The binder, an antibody Fv, covered a surface of the fertility inhibition FinO-like protein from Cyanophyceae made up of strands, adjoining loops and the edge of a helix. Charged side chains lay there beside prolines and aliphatic residues. All structures and outcomes were computed rather than measured, so every statement about binding is a prediction.

Target sequence: MDARSEITIKISGSLPPAKPAPNKKVEVELVDQNGLLFRVLLNGKSWRKAEANASEFAEWVASVSGKLAHNPETGFEIIDAGIQIFEKKKKDTTPVESDAVTESQASASA

Starting design: VH: QVQLQESGPGLVKPSETLSLTCTVSGYSIYSFEMVNWIRQPFGKGLEWMGYISRYGDISFNPSLKNRVTISRDTSKNQFSLKLSSVTAADTAVYYCARTGSDEYETYWGQGTTVTVSS VL: DIQMTQSPSSLSASVGDRVTITCRASQDIDRYLNWYQQKPGKAPKLLIYYAKSLQSGVPSRFSGSGSGTDYTFTISSLQPEDIATYFCQQGYDSPFTFGGGTKLEIK

Computed backbone of the complex, before any changes:
């Protein structure tokens, strides 16, 4: 039987610090809600782009995805990893005007 | 301590395949380990030949024109280099070097001399 | 391939002198630059990684600087045991090419 493990870790709030690694990579450490430590190699350029977007976006979610591996000496590692970051948008301006119009018509029908 | 030792024949005939083994001993706690092969002709500079990662990812120097094969045998903690169709230009000291991402920790073998001669 | 131009190819200096060696990359390597020391008959030893970071156990008289394409290696006060050939290596993109080396001698 051949089995392969893939993992996605979602991040919000803040990105962890990164340190340089060989082959134009950076290494980051992620600790999940269960306290498990994952070490991840990411393309340095992709990481810096994610950092820039995280500082620009008011709210965001990032996904770190790759193949899960285990090093008996150092624990879990994520290989062939990538990061994607998505902005969360607010709807304060449009829903307020839409709600006001809807509520005004509802009041007229009462 | 981590130690690396290169081994193989010191003399190889032209047009044949050079075959070397790197044996890694000791334990290390390096993240994202890779083993590199580097060679150095006598009195000359260093040439990176390729690497293989702990997880089997491989990269080669394209200047070697697909003559290079790198593999590993995890049951023996050994890494192999094969270089096909050798010429006198392939005469060099050959090193294996283990690198981890943690502060670029790097350990080199002592090197082994390979001479390509008739 | 990223070409690494290292200069000078050789130099002589006195104990206590400040020594400077430079490497120029053919393209931006984003500080993925290592410096190695190689003594005769021995394997290279990593001294500095990521342009400026000292490897563990390396004396503080060794330092590195630079960014982009231009990098500098400095020995602040040359010691007799620093006789060696020094190499830079870019770690940005495969193949991970080395500079041509600088043979350092002490007068």
């Amino acid at each position: 039987m051949d089995a392969r493990s893939e993992i996605t870790i979602k991040i919000s709030g803040s990105l962890p610090p990164a340190k340089p690694a060989p082959n134009k990579k950076v290494e980051v450490e992620l600790v999940d809600q269960n306290g498990l430590l994952f070490r991840v190699l990411l393309n340095g350029k992709s990481w810096r782009k994610a950092e820039a977007n995280a500082s620009e976006f008011a709210e965001w979610v990032a996904s770190v995805s790759g193949k899960l591996a285990h090093n008996p000496e150092t624990g879990f590692e994520i290989i062939d990893a990538g990061i994607q970051i998505f902005e969360k948008k607010k709807k304060d301006t449009t829903p307020v005007e839409s709600d006001a119009v809807t509520e005004s018509q509802a009041s007229a029908s009462a | 301590q981590v130690q690396l030792q290169e081994s193989g024949p010191g003399l190889v005939k032209p047009s044949e395949t050079l075959s070397l083994t790197c044996t890694v001993s000791g334990y290390s706690i390096y993240s994202f380990e890779m083993v590199n092969w580097i060679r150095q002709p006598f009195g000359k500079g260093l040439e990176w030949m390729g690497y293989i990662s702990r997880y089997g990812d491989i990269s080669f120097n394209p200047s070697l024109k697909n003559r290079v094969t790198i593999s590993r045998d995890t049951s023996k903690n050994q890494f192999s280099l094969k270089l096909s169709s050798v010429t006198a230009a392939d005469t060099a000291v050959y090193y294996c070097a283990r690198t981890g991402s943690d502060e670029y920790e790097t350990y080199w073998g002592q090197g082994t001399t390979v001479t390509v001669s008739s | 391939d990223i070409q690494m131009t290292q200069s000078p190819s050789s130099l002589s200096a006195s104990v206590g002198d400040r020594v400077t060696i430079t490497c120029r990359a053919s393209q931006d390597i984003d500080r993925y630059l290592n410096w190695y020391q190689q003594k005769p008959g021995k394997a290279p030893k990593l001294l500095i990684y990521y342009a400026k970071s000292l490897q563990s156990g390396v004396p503080s008289r060794f330092s590195g600087s630079g960014s982009g394409t231009d990098y500098t290696f400095t020995i602040s006060s040359l010691q007799p045991e620093d006789i060696a050939t020094y190499f830079c290596q870019q770690g940005y993109d495969s193949p991970f090419t080395f500079g041509g080396g600088t043979k350092l001698e002490i007068k």

Numbering is sequential along each chain rather than by an antibody scheme. Binder residues are marked VH or VL, and unmarked residues belong to the target. The starting design was the first baseline, and substitutions were carried forward only where stated.

## Trial 1

VH Y55H replaced a CDR-H2 tyrosine that packed against Ala69, Glu77 and Ile79 and hydrogen-bonded to Glu77. VH D102K reversed a CDR-H3 charge near Glu27. Computed binding was essentially unchanged. VH His55 kept the Glu77 bond and Ile79 contact, while VH Lys102 found no stable partner. Any relief of repulsion may have been offset by lost contacts, including the VH Ser31 bond to Arg39.

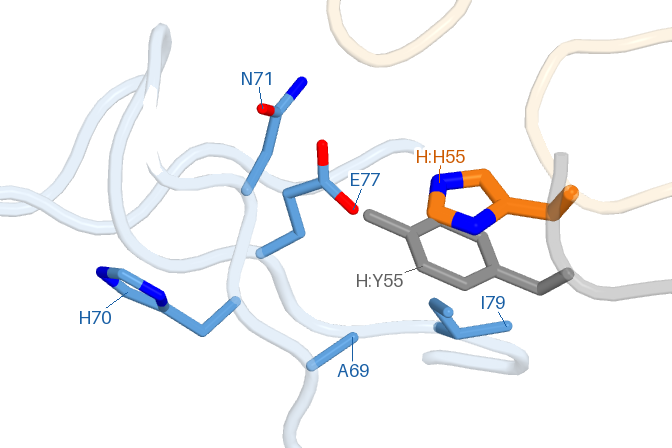
VH Y55H near Ala69, Glu77 and Ile79, with the old side chain gray, the new one orange and target residues blue. Each close-up shows one of several predicted models, with close polar atoms joined by dashes; the description keeps to bonds found in a majority of the models.

## Trial 2

VH Y30P, in CDR-H1, removed a ring that grazed Asn71 and Thr74, and VH Y55T shortened the residue over Ile79. VL Y32W replaced a CDR-L1 tyrosine that lay against Lys24 and bonded to the Lys25 backbone. The calculation disfavored the variant, and no reliable pose emerged. Tryptophan lacks the tyrosine hydroxyl, which may have contributed.

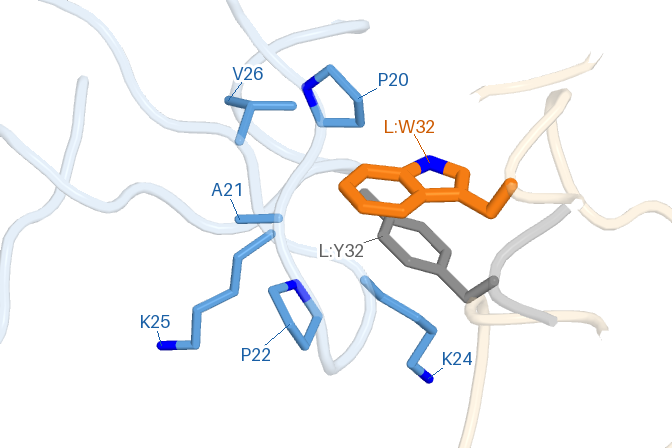
VL Y32W beside Pro22, Lys24 and Lys25.

## Trial 3

VH Y27R altered a marginal contact with Glu73, VL D30I removed a salt bridge to Arg48, and VL G91T replaced a CDR-L3 glycine bonded backbone to backbone with Asn23 and Lys24. Computed binding went down sharply, leaving the pose uncertain. Loss of the ion pair was one plausible cause.

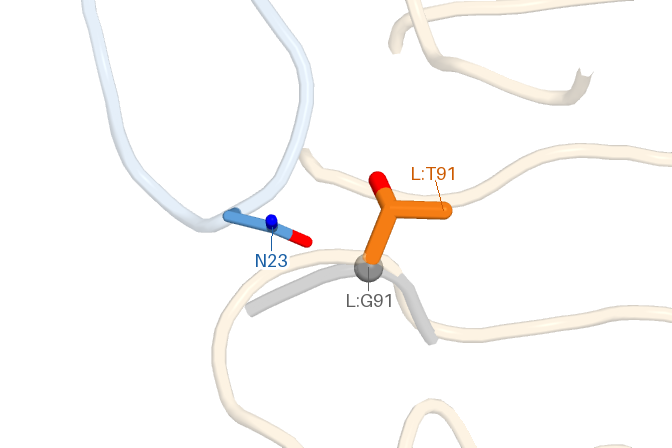
VL G91T near Asn23, overlaid on the baseline pose.

## Trial 4

VH M34N changed a residue that brushed Asn23, VH R54M one that rested on Asn71, and VH D57V an acid close to Asp80. The variant underperformed badly in silico and could not be placed with confidence. Removing a like-charge pair should have helped, so the earlier contacts offered little explanation.

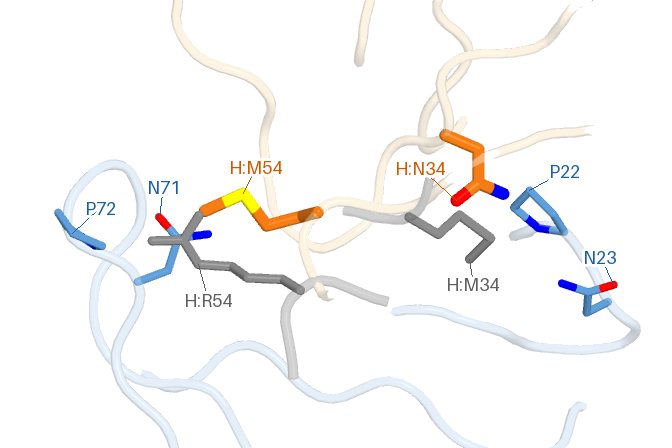
VH R54M and VH M34N near Pro22, Asn23 and Asn71.

## Trial 5

VH F32I replaced the CDR-H1 ring that packed against Glu27, Arg39, Val40, Leu41, Glu77 and Ile79. VL Y92D and VL F96Q removed rings lying on Lys24 and Asn23, respectively. Computed binding went down, with no dependable pose. Reduced aromatic packing was a likely reason, although no single site could be blamed.

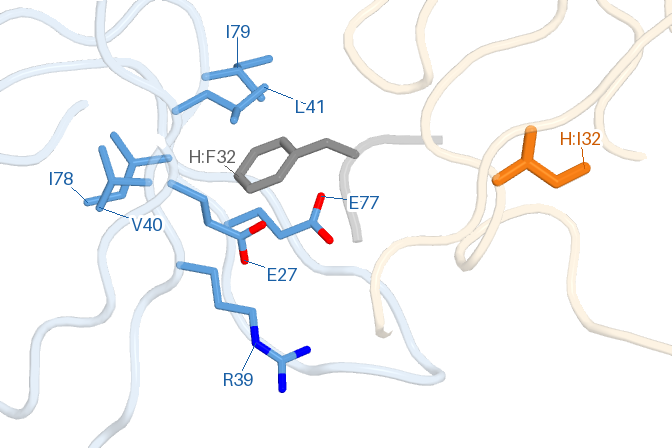
VH F32I among Arg39, Leu41 and Ile79, overlaid on the baseline pose.

## Trial 6

VH R54S shortened the arginine on Asn71, and VH D102S neutralized the acid near Glu27. The pair was favored by the calculation and entered the baseline. VH Ser54 had no persistent contact, and VH Ser102 only skimmed Lys19 and Glu27. VL Tyr32 gained packing on Ala21, and VL Tyr92 a backbone bond to Lys24. Relief of repulsion may have helped, but removing the same acid had brought no net gain in trial 1.

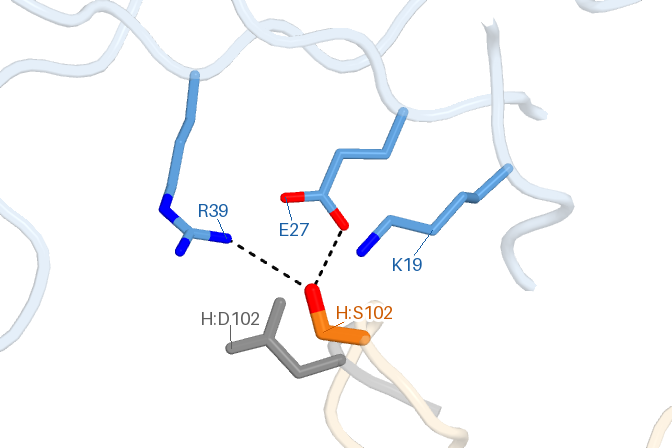
VH D102S near Lys19, Glu27 and Arg39.

## Trial 7

VH Y27I changed the residue grazing Glu73, VH Y55W enlarged the ring on Ile79, and VH Y104L removed a CDR-H3 ring from Ala21 and Pro22. The calculation strongly disfavored this combination and gave no trustworthy pose. Proline packs well against aromatic faces, which leucine could not supply.

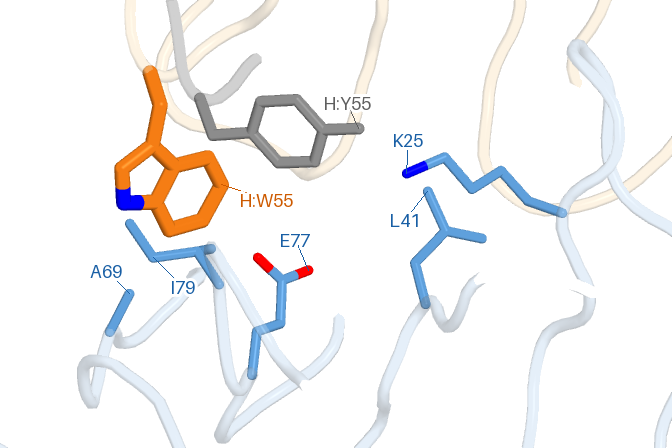
VH Y55W near Leu41, Glu77 and Ile79, overlaid on the baseline pose.

## Trial 8

VH F32M replaced the ring now contacting Arg39, Val40, Leu41, Glu77 and Ile78, while VH Y104L again altered the contact with Ala21 and Pro22. Computed binding went down steeply, and the pose was unresolved. Both replacements were hydrophobic, suggesting that ring shape mattered at one or both sites.

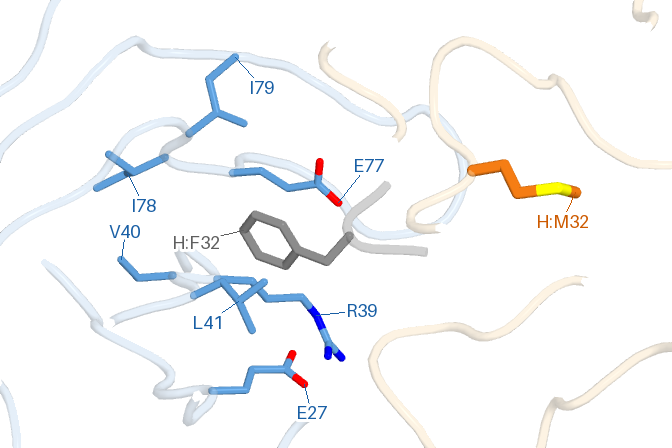
VH F32M among Arg39, Leu41 and Glu77, overlaid on the baseline pose.

## Trial 9

VH S31G removed a side chain that lightly touched Asn71 and Glu77, and VH Y55T replaced the ring on Ile79. In silico, the pair underperformed. VH Gly31 still brushed Glu77, VH Thr55 still packed on Ile79, and VH Ser101 gained a bond to Arg39. These contacts did not account for the decline.

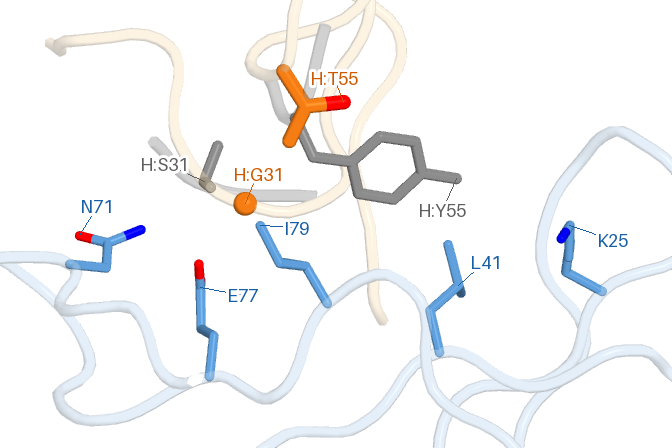
VH S31G and VH Y55T near Asn71, Glu77 and Ile79.

## Trial 10

VH S31G, at the light contact with Asn71 and Glu77, was paired with VH S101V, which removed a CDR-H3 hydrogen bond to Glu27. The calculation showed no clear preference. VH Gly31 stayed near both neighbors, and VH Val101 packed against Glu27 and Leu41, perhaps compensating for the missing bond.

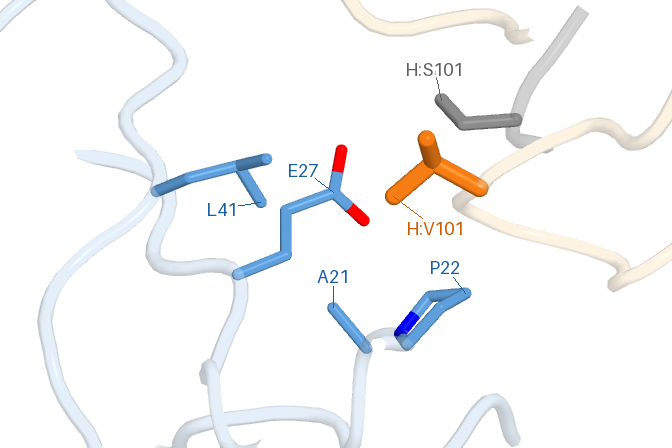
VH S101V beside Glu27 and Leu41.

## Trial 11

VH S31D put an acid at the position bordering Asn71 and Glu77, and VH F32L replaced the ring over Arg39, Val40 and Leu41. The variant was heavily disfavored by the calculation and lacked a credible pose. Repulsion from Glu77, poorer filling of the ring's site, or both could have been responsible.

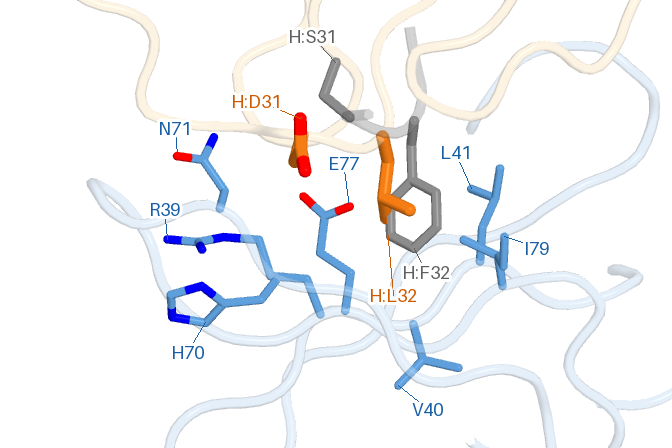
VH F32L and VH S31D near Arg39, Leu41 and Glu77.

## Trial 12

VH Y55S removed the ring on Ile79, and VH S101V the hydroxyl bonded to Glu27. Computed binding held about level. VH Ser55 made no lasting contact, while VH Val101 packed on Ala21 and Glu27. The VH Tyr55 ring thus appeared dispensable, at least in this pairing.

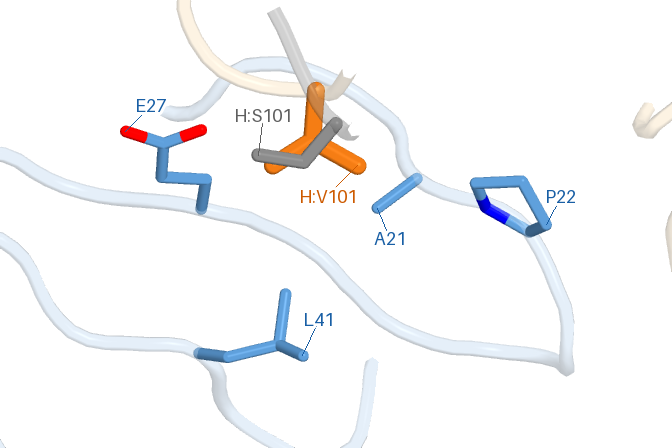
VH S101V beside Ala21 and Glu27.

## Trial 13

VH F32L changed the ring over Arg39 and Leu41, VH Y55K the contact with Ile79, and VH S101P the serine bonded to Glu27. The combination underperformed by a wide margin in silico, with no settled pose. Loss of VH Phe32 was again a suspect, although proline could also have distorted CDR-H3.

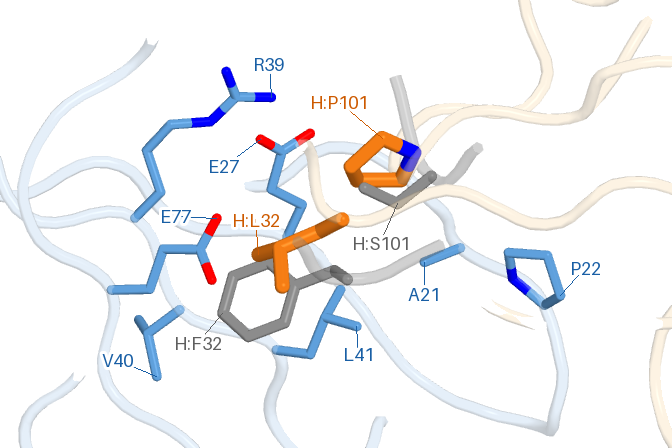
VH F32L and VH S101P near Glu27, Arg39 and Leu41.

## Trial 14

VH S102N lengthened the residue skimming Lys19 and Glu27, and VL G91L added a side chain where the backbone bonded to Asn23. Computed binding scarcely moved. VH Asn102 hydrogen-bonded to Lys19, and VL Leu91 packed on Pro22 while keeping the backbone bond. The position evidently had room for a side chain, but the added contacts yielded no net benefit.

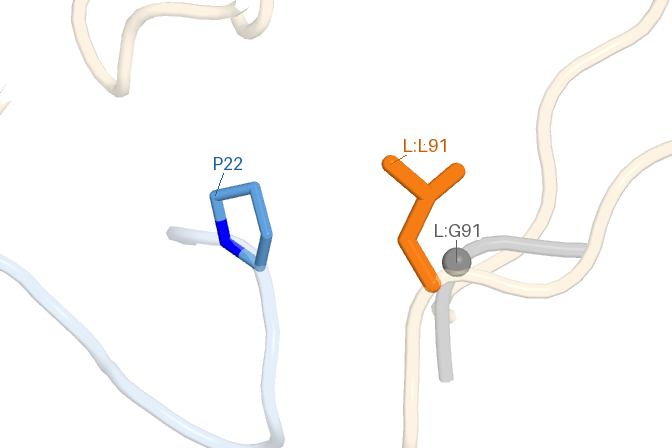
VL G91L beside Pro22.

## Trial 15

VH Y27H altered the slight contact with Glu73, and VH S101I removed the bond to Glu27. VL Y92H replaced a tyrosine that held Lys24 through packing and a backbone bond. Computed binding went down markedly, and no convincing pose was found. Weaker packing on Lys24 or crowding by VH Ile101 may have contributed.

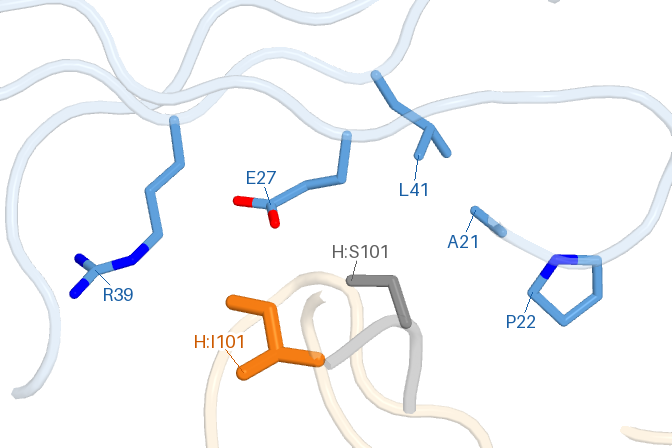
VH S101I near Ala21, Glu27 and Leu41.

## Trial 16

VH Y27D and VH Y30P replaced CDR-H1 tyrosines that grazed Glu73 and the Asn71/Glu77 region, respectively. The pair outperformed the baseline in silico and was carried forward. VH Asp27 remained peripheral, but the backbones of VH Ile29 and VH Pro30 bonded to Asn71. VH Ser31 also bonded to Thr74, and VH Glu103 formed a salt bridge with Lys19. A reshaped loop was the likely reason, though proline had not ensured a gain in trial 2.

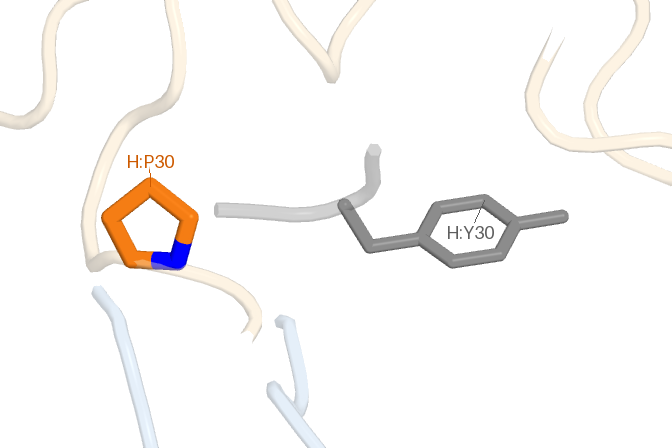
VH Y30P, with the earlier binder overlaid on the variant's pose and no target residue close enough to draw.

## Trial 17

VH S31G removed a serine now bonded to Thr74 and Glu77, VH M34Y enlarged a residue brushing Pro22, and VH S54N changed one with no stable partner. Computed binding went up, and all three joined the baseline. The pose shifted, with VH Gly31 bonding backbone to backbone with Glu73 and VH Tyr34 packing on Pro22. VH Asn54 bonded to Glu73 and, through its backbone, to Asn71. VH Ile29 and VH Pro30 released Asn71, and the proline backbone engaged Arg39. Since VH S31G had accompanied no gain before, the benefit probably depended on its partners or the altered loop.

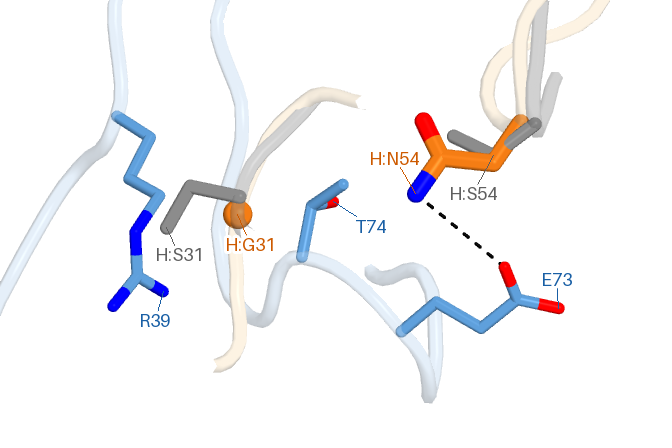
VH S31G and VH S54N near Arg39, Glu73 and Thr74, with the earlier binder overlaid on the variant's pose.

## Final design

The best design came from trial 17 and carried VH Y27D, Y30P, S31G, M34Y, R54N and D102S, with VL unchanged. It far outperformed the start in silico, and its interface was modeled with confidence.

Final sequences: VH: QVQLQESGPGLVKPSETLSLTCTVSGDSIPGFEYVNWIRQPFGKGLEWMGYISNYGDISFNPSLKNRVTISRDTSKNQFSLKLSSVTAADTAVYYCARTGSSEYETYWGQGTTVTVSS VL: DIQMTQSPSSLSASVGDRVTITCRASQDIDRYLNWYQQKPGKAPKLLIYYAKSLQSGVPSRFSGSGSGTDYTFTISSLQPEDIATYFCQQGYDSPFTFGGGTKLEIK

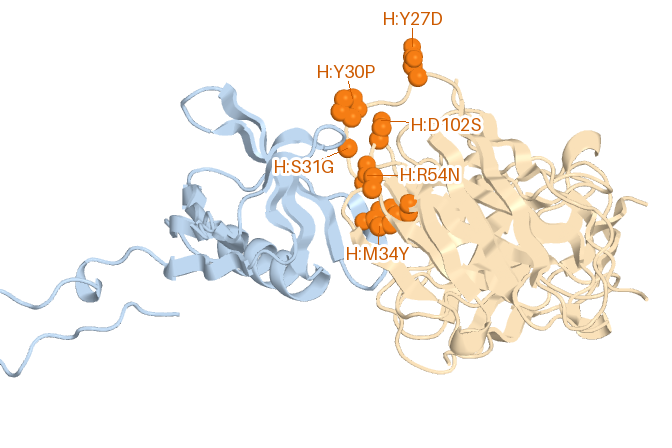
The final complex, with the target pale blue, the binder pale orange and side chains differing from the start as orange spheres.

## What the predictions favored

The predictions favored phenylalanine at VH 32, over the strand surface around Arg39, Leu41 and Ile79, and aromatic rings along Pro20 and Pro22, notably VH Tyr34, VH Tyr104 and VL Tyr50. The Asn23–Lys24 loop was held by VL Tyr32, VL Tyr92, VL Phe96 and backbone hydrogen bonds, while VL Asp93 and VL Asp30 complemented Lys24 and Arg48. Near Asn71 and Glu73, the preferred combination was proline and glycine at VH 30 and 31 with a neutral amide at VH 54. A neutral polar residue suited VH 102, and VH 55, VH 101 and VL 91 tolerated some variation.

The calculations argued against aliphatic replacements for VH Phe32 or VH Tyr104 and, more tentatively, against acids facing Glu27 or Glu77 or removal of the VL contacts with Lys24 and Arg48. Because substitutions were always tested in groups, these preferences remained inferences.